A phenylalanine sat in the middle of the binding site on this Actinomycetes chorismate mutase, with two more phenylalanines beside it and charged residues and histidines around the rim. Facing it was an 87-residue helical minibinder, whose variants are compared here. All structures and binding effects were computed from modelled interfaces, and none was measured.

Target sequence: MTSPDPTPPELARLRASIDNIDAALIHLLAERFKCTQRVGELKAREGLPPADPAREESQIARLRALADDAGLDPTFAEKFLTFVIAEVIHHHEAIAQR

Starting binder: DKESYEKFVDKMIELMKEFGEEYGIDPDILKLLLKKYREYYLKAESYENRYKIFVLVLLALMSLAAGGDVEEVFELIEKMEKIVENQ

The two are predicted to dock like this:
């Protein structure tokens, strides 16, 4: 655990903070994955479709409000959620075909 | 099946290219990232590993959109490679 030699101390501290935030993000996304997998299994068991556009619209609206409150550009946040939703729907489609 | 994964990842890449253009990501770096994303996503043999690779590409896009450097992108690509190597 050697400090970076030529790196300014402030940059080193910011990078360490980013590393910690990234670790938290990975854990949160892992928990989200576990939950969405259970949802996909439920949908397959109940014969529900993988996609639910009305829920997606509500989810996006909620995320945009959370982003605005947190000081993150809501359009930026929405685009990342859209990537996540597309991946989840594809995973649910695969579960449904098992 | 493999054809379904190819169709999906290519559609996702199209969306990620649009994102990169909107947020001013260097086209050469973006092209490299998405080429590696496609390669490793299609080599993944489980949903868990495909999801891990997907998460890594999201982190790389976020870093690039925020002005992160190339070294961070290469580190994330290396992690994708290790996921495939370890399965």
């Amino acid at each position: 655990m050697t400090s970076p030699d030529p790196t300014p101390p402030e940059l080193a501290r910011l990078r360490a903070s980013i590393d910690n935030i990234d670790a938290a993000l990975i854990h949160l996304l892992a928990e989200r994955f576990k939950c969405t997998q259970r949802v996909g299994e439920l949908k397959a068991r109940e014969g529900l479709p993988p996609a639910d556009p009305a829920r997606e619209e509500s989810q996006i609206a909620r995320l945009r409000a959370l982003a605005d409150d947190a000081g993150l550009d809501p359009t930026f946040a929405e685009k990342f959620l859209t990537f996540v939703i597309a991946e989840v729907i594809h995973h649910h489609e695969a579960i449904a075909q098992r | 099946d493999k054809e379904s994964y190819e169709k999906f990842v290519d559609k996702m890449i199209e969306l990620m290219k649009e994102f990169g253009e909107e947020y001013g990501i260097d086209p050469d770096i973006l092209k490299l990232l998405l080429k590696k994303y496609r390669e490793y996503y299609l080599k993944a043999e489980s949903y868990e590993n495909r999801y891990k690779i997907f998460v890594l590409v999201l982190l790389a896009l976020m870093s690039l959109a925020a002005g992160g450097d190339v070294e961070e992108v290469f580190e994330l690509i290396e992690k994708m490679e290790k996921i495939v190597e370890n399965q």

That central residue was the target's F83. The binder surrounded it with M12, M16 and F19 from helix 1, and F54 and L58 from helix 3. Each step below changed the reference, meaning the best design so far, and its substitutions were carried forward only if the calculation favored the result.

Step 1 combined L58->V in helix 3 with D69->E in a loop, and was predicted to diminish binding. L58 had rested against target F80 and F83, while D69 had only grazed target R15. The variant could not be placed reliably on the target, so its contacts were unknown. Valine may have been too short to reach the two rings, but the effects of the two substitutions could not be separated.

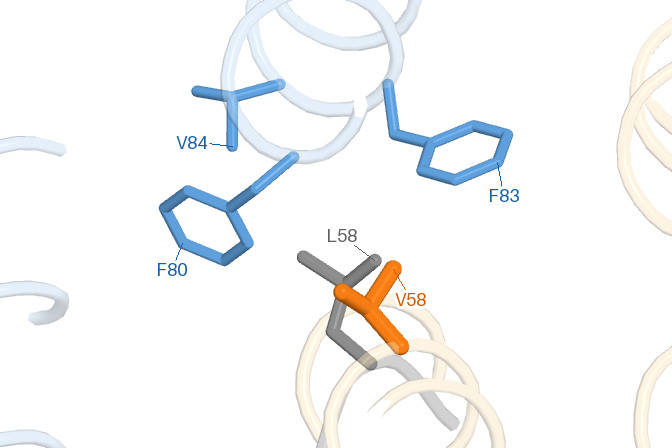
L58->V beside target F80, F83 and V84, with the old side chain in gray, the new one in orange and target residues in blue. Each close-up shows one of several predicted models, with close polar atoms joined by dashes; the text counts only contacts that most of the models share.

Step 2 paired L15->E in helix 1 with E72->K in helix 4, and was predicted to boost binding. Position 15 brushed target F83 both before and after. E72 had lacked a steady partner, whereas K72 formed a salt bridge with target D22, so matching an acidic patch with a positive charge seemed the likelier explanation. Elsewhere, the binder's L61 met target F83, and its Y41 lost a hydrogen bond to target E87. Both substitutions entered the reference.

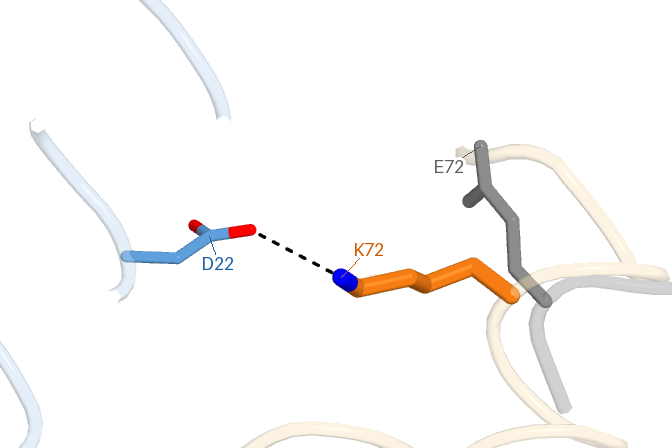
E72->K next to target D22.

In step 3, M12->Q in helix 1 was disfavored by the calculation. Methionine had lain against target F83, but glutamine only skimmed that ring and target E87. The two side chains are similar in length, which suggested that the spot needed a nonpolar surface. New contacts elsewhere, including a salt bridge from binder K72 to target D19, did not compensate.

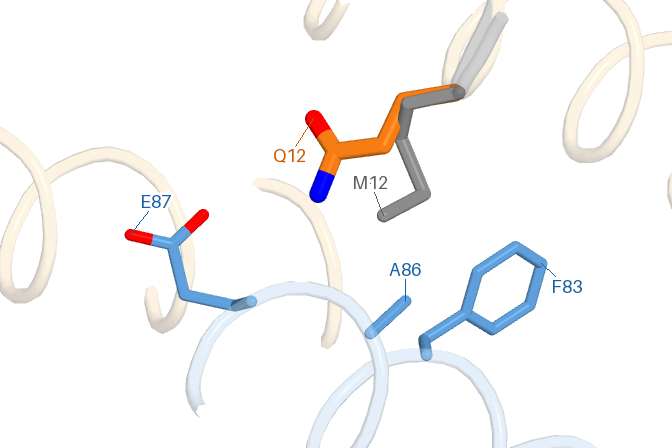
M12->Q with target F83, A86 and E87.

Step 4 made R50->K in helix 3, which was predicted to be helpful. Neither side chain had a steady contact with the target, and both are positively charged. The nearby binder residue Y47 gained hydrogen bonds to target H90 and to the backbone of target H91. The benefit may have been indirect, since no contact at position 50 explained it. K50 was carried forward.

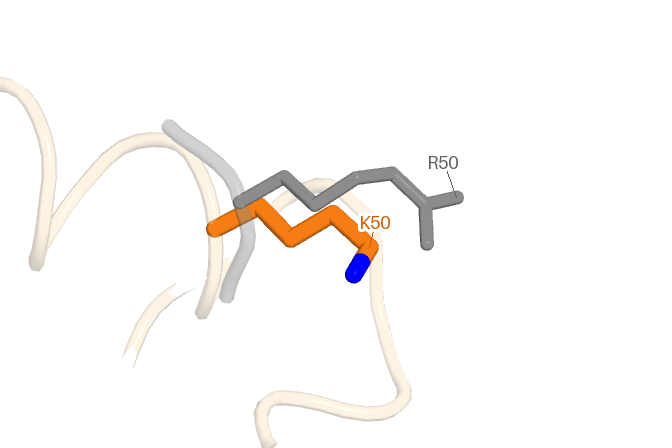
R50->K, with no target residue close enough to be drawn.

Step 5 brought Y5->R and E22->Q into helix 1, giving what was expected to be a much weaker binder. Y5 had leaned on target H90, which arginine scarcely reached. E22 had formed a salt bridge with target K79, and neutral glutamine kept no steady contact. An aromatic contact and a charge pair thus disappeared at opposite ends of the helix, and either loss could have mattered.

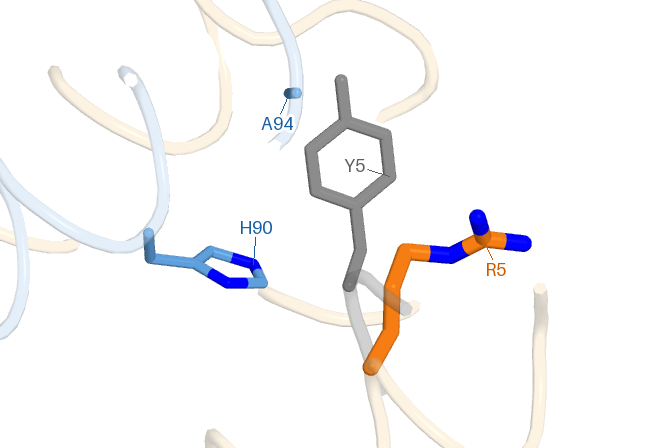
Y5->R near target H90 and A94.

In step 6, M12->R in helix 1 and L59->V in helix 3 were predicted to diminish binding sharply. Arginine lay against target A86 and gave up methionine's contact with target F83. The shorter valine hardly touched target L25 and I26, where leucine had fitted closely. Both substitutions thinned the hydrophobic contact, and the result agreed with step 3 in suggesting that position 12 did not suit a polar side chain.

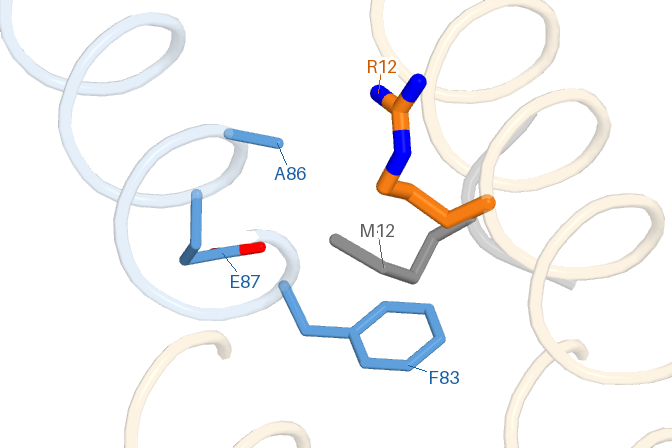
M12->R with target F83, A86 and E87.

Step 7 tried L58->I in helix 3 with K72->R in helix 4, a pair the calculation disfavored. Isoleucine still met target F80 and F83. Arginine kept the salt bridge to target D22, but lysine in this reference had also reached target D19. The missing bridge might have been responsible, or isoleucine's branch near the backbone might have fitted the helix less well, a feature it shares with the valine of step 1.

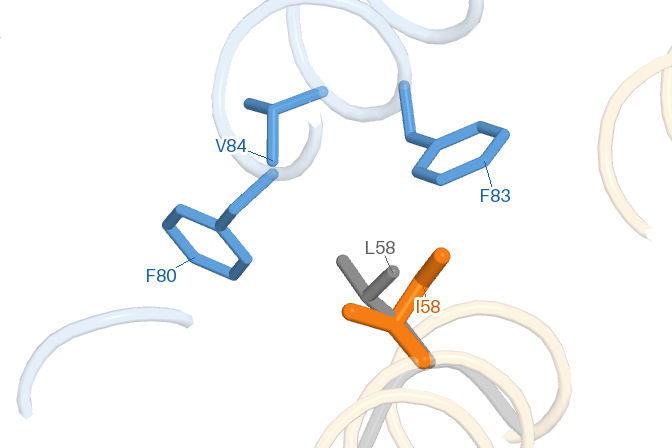
L58->I beside target F80, F83 and V84.

Step 8, with Y41->L in helix 2 and A65->L in helix 3, was predicted to be very harmful. Position 41 lost its faint contact with target H90, while L65 pressed against target F76, which alanine had only grazed. Meanwhile, binder F8 came away from target E87, and binder M12 from target F83. One possible reading was that added bulk in one place shifted the fit in others, though the lost tyrosine could also have contributed.

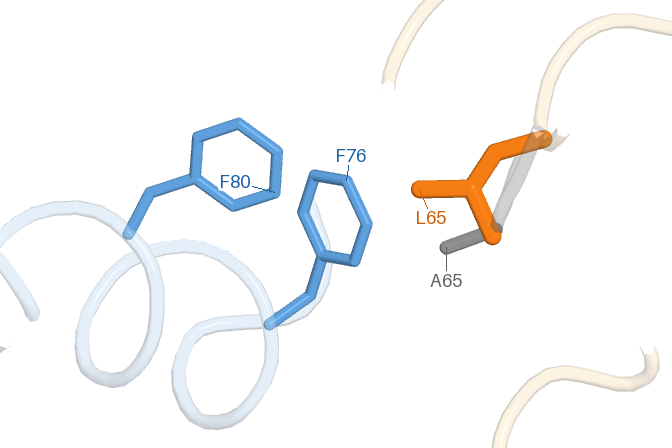
A65->L alongside target F76 and F80.

Step 9 combined Y5->R and F8->L in helix 1, and was strongly disfavored by the calculation. R5 lost the tyrosine's contact with target H90. L8 still met that histidine but no longer reached target E87 as phenylalanine had. Two neighbouring rings may have covered this edge of the site better than their replacements could. Y5->R had now appeared in two large predicted losses, though each time with a partner.

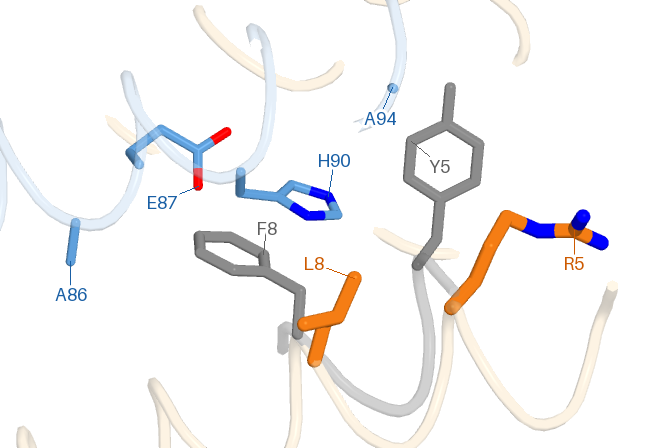
F8->L and Y5->R with target A86, E87, H90 and A94.

In step 10, Y47->S in helix 3 was predicted to be harmful. Tyrosine had rested on target F33 and H91, with hydrogen bonds to the target's E87, H90 and H91 backbone. Serine made only glancing contact with target F33, H91 and R98. Both residues carry a hydroxyl, so the large ring apparently mattered for supplying surface and holding that hydroxyl within reach of its partners.

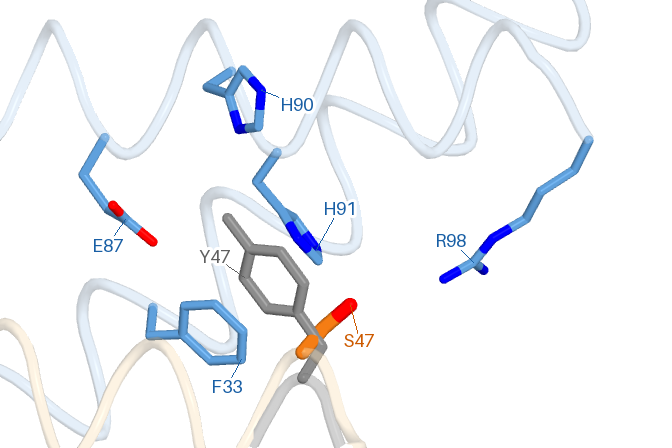
Y47->S among target F33, E87, H90, H91 and R98.

Step 11 joined M16->A in helix 1 to Y51->F in helix 3, and the result was expected to be a far weaker binder. Alanine retained little of methionine's contact with target F83. F51 still lay against target L29, F33 and E87, but without a hydroxyl it lost the hydrogen bond to the backbone of target L29. Binder M12 also slipped off target F83. Reduced cover of the central ring and the missing hydrogen bond were both plausible causes.

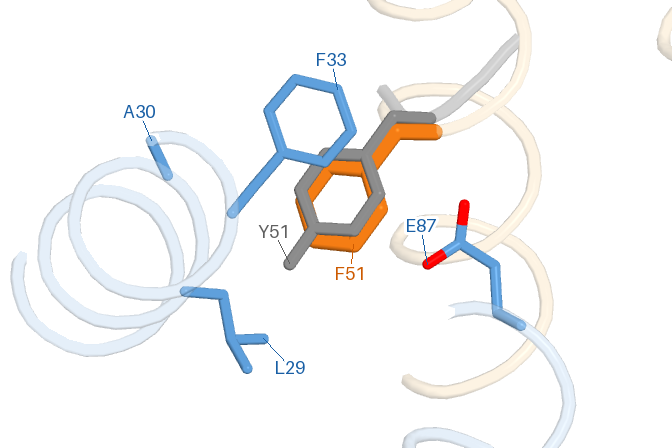
Y51->F with target L29, A30, F33 and E87.

Step 12 introduced Y51->R in helix 3 and E71->K in helix 4, which together were predicted to diminish binding. Position 71 had no steady target contact in either form. R51 stayed against target F33 and hydrogen-bonded to its backbone and to target Q37, but left target L29 and E87. Binder Y47 also lost its hydrogen bonds to target H90 and H91. The new bonds seemed a poor exchange for the tyrosine's original fit.

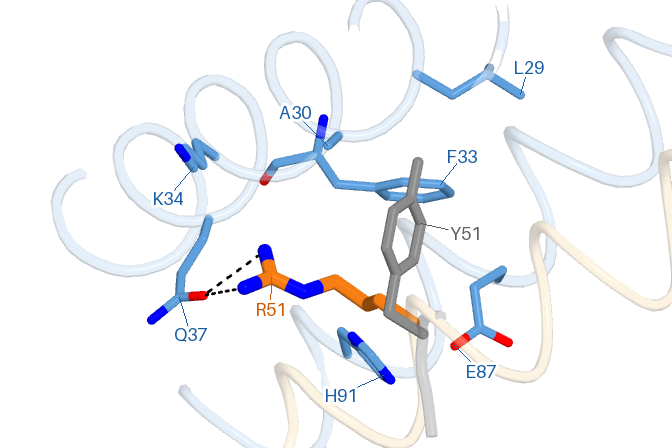
Y51->R amid target residues including L29, F33, Q37 and E87.

In step 13, the calculation disfavored M16->F in helix 1. The new ring met target F83 just as methionine had, but binder L61 lost its contact there, and binder F54 came off target V84. A rigid ring may have crowded a cluster into which flexible methionine fitted easily. Together with the alanine variant, this hinted that position 16 suited an intermediate size.

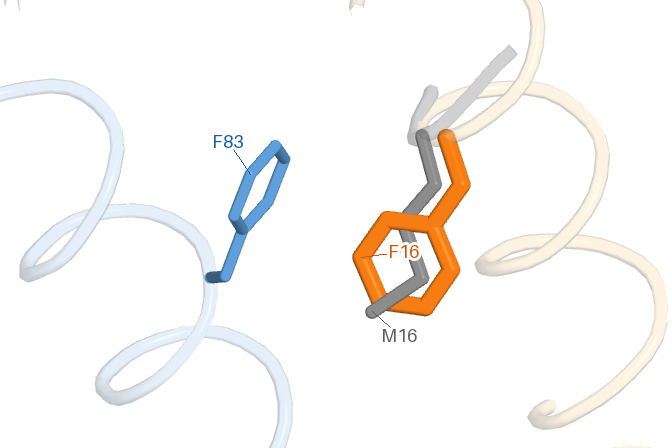
M16->F next to target F83.

Step 14 paired E15->K in helix 1 with V55->S in helix 3, and the variant was expected to be a stronger binder. Position 15 still only brushed target F83. Valine had sat against target L29, whereas serine lightly touched target I26 and L29. Binder F8 and M12 gained contact with target A86, and binder Y23 with target K79, while binder Y47 lost target F33 and its hydrogen bonds to target E87 and H90. Helix 1 may have settled more closely, but these mixed changes did not clearly explain the gain. Both substitutions joined the reference.

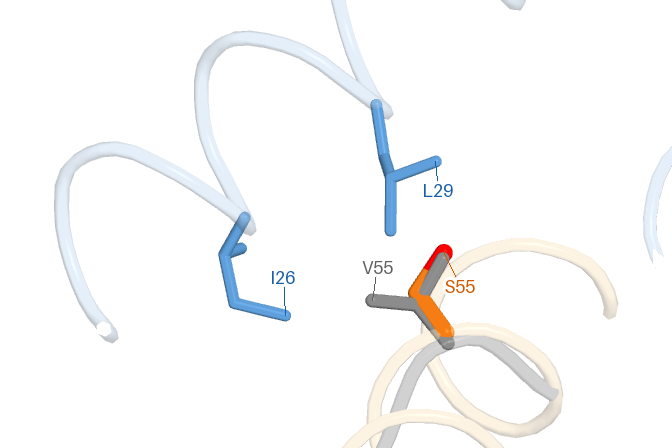
V55->S near target I26 and L29.

Step 15 made L61->I in helix 3 and was predicted to be harmful. Leucine had reached target F83, but isoleucine held no steady contact, and nothing else at the interface changed. Because the two are isomers, the comparison pointed to shape: moving the branch toward the backbone probably drew nonpolar surface away from the ring.

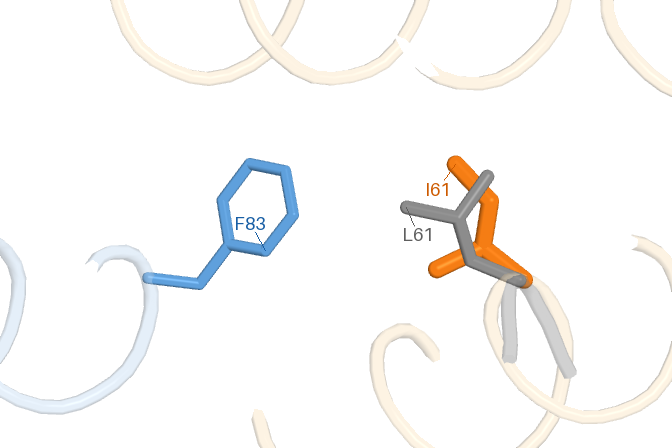
L61->I beside target F83.

In step 16, F54->N in helix 3 was predicted to diminish binding greatly. Phenylalanine had spanned target F83, V84 and E87, and asparagine kept only the glutamate. Binder Y41 also lost its hold on target E87, including a hydrogen bond present in this reference. A small polar amide presumably left a gap over the hydrophobic centre, which a new contact between binder K15 and target F83 did not make up for.

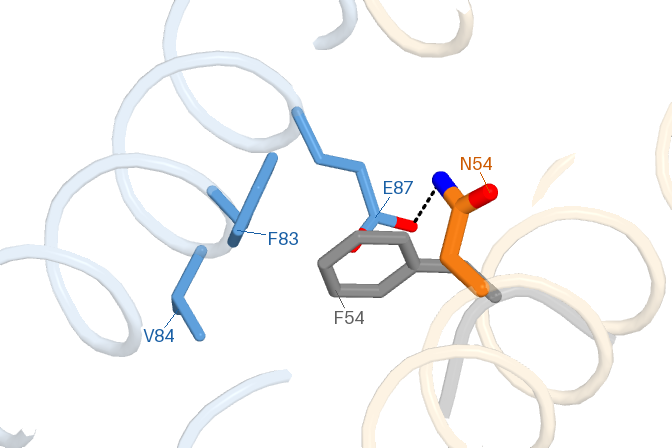
F54->N with target F83, V84 and E87.

Step 17 combined F19->Y in helix 1 with Y47->S in helix 3, and was disfavored by the calculation. Y19 stayed on target K79 and F83 but left target F76. S47 hydrogen-bonded to target H91, replacing the tyrosine's packing against target H91 and A94. Binder E22 lost its salt bridge to target K79, and binder Y23 came off target F76 and K79. The added hydroxyl may have disturbed that end of helix 1, although Y47->S alone had already been disfavored in an earlier reference.

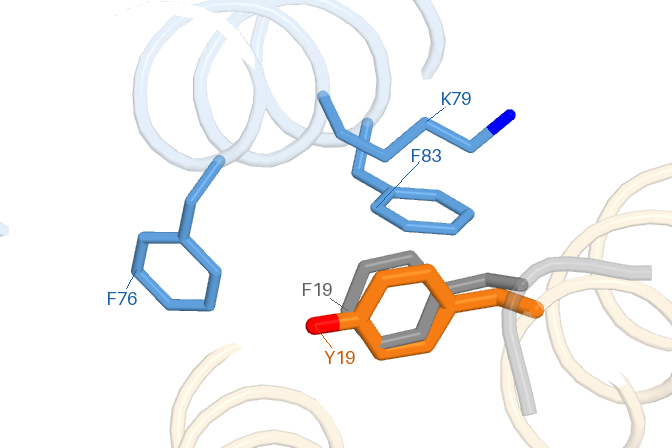
F19->Y alongside target F76, K79 and F83.

Step 18 tried Y5->Q in helix 1 with L61->A in helix 3, giving what was expected to be a weaker binder. Glutamine preserved the contact with target H90 and added a hydrogen bond to it. Binder Y47 also gained a bond to that histidine, while binder S4 lost one. Alanine at position 61 no longer reached target F83, which seemed the likelier cause given the same loss in step 15, though Y5->Q was never tested alone.

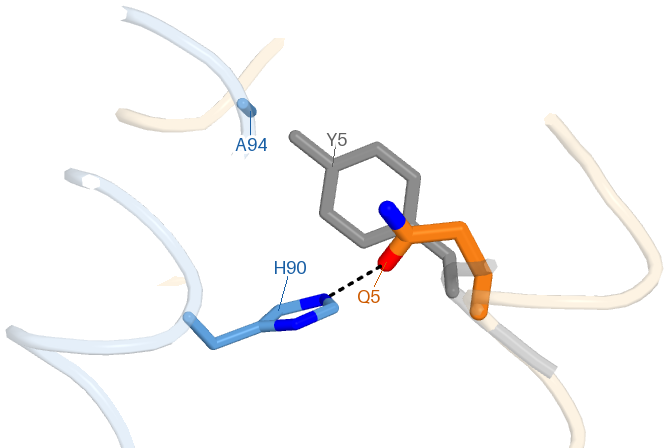
Y5->Q near target H90 and A94.

The best design overall was the reference from step 14, which was predicted to be a far stronger binder than the start. It differed from the start by L15->K, R50->K, V55->S and E72->K.

Final binder: DKESYEKFVDKMIEKMKEFGEEYGIDPDILKLLLKKYREYYLKAESYENKYKIFSLVLLALMSLAAGGDVEKVFELIEKMEKIVENQ

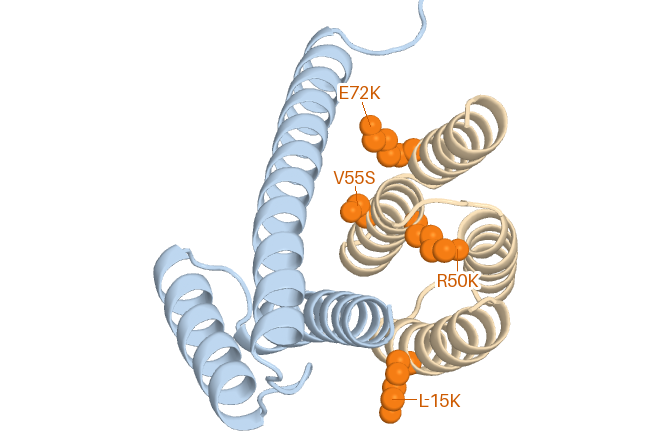
The whole final complex, with the target in pale blue, the binder in pale orange and the side chains that differ from the start as orange spheres.

Above all, the predictions favored a closely fitted hydrophobic shell around target F83 and its neighbours F76, F80 and V84. On the binder, single substitutions supported an aromatic ring at position 54, flexible methionines at 12 and 16, and leucine at 61. The binder's F19, L58 and M62 completed the shell, with its L59 covering target I26.

Around target E87, H90 and H91, the favored designs kept aromatic residues at binder positions 5, 8 and 47, along with a tyrosine at 51 whose hydroxyl could reach the backbone of target L29. Of these, only Y47 was tested alone. At the rim they matched charges, setting binder K72 against target D19 and D22, binder E22 against target K79, and binder D69 against target R15. Binder positions 15, 50 and 55 made little or no contact in the best design and accommodated polar side chains.

The predictions argued against putting polar residues in the hydrophobic shell, shortening its side chains or trimming the aromatic rings beside it. Next to target F83, even a bulkier or differently branched hydrophobic residue was disfavored.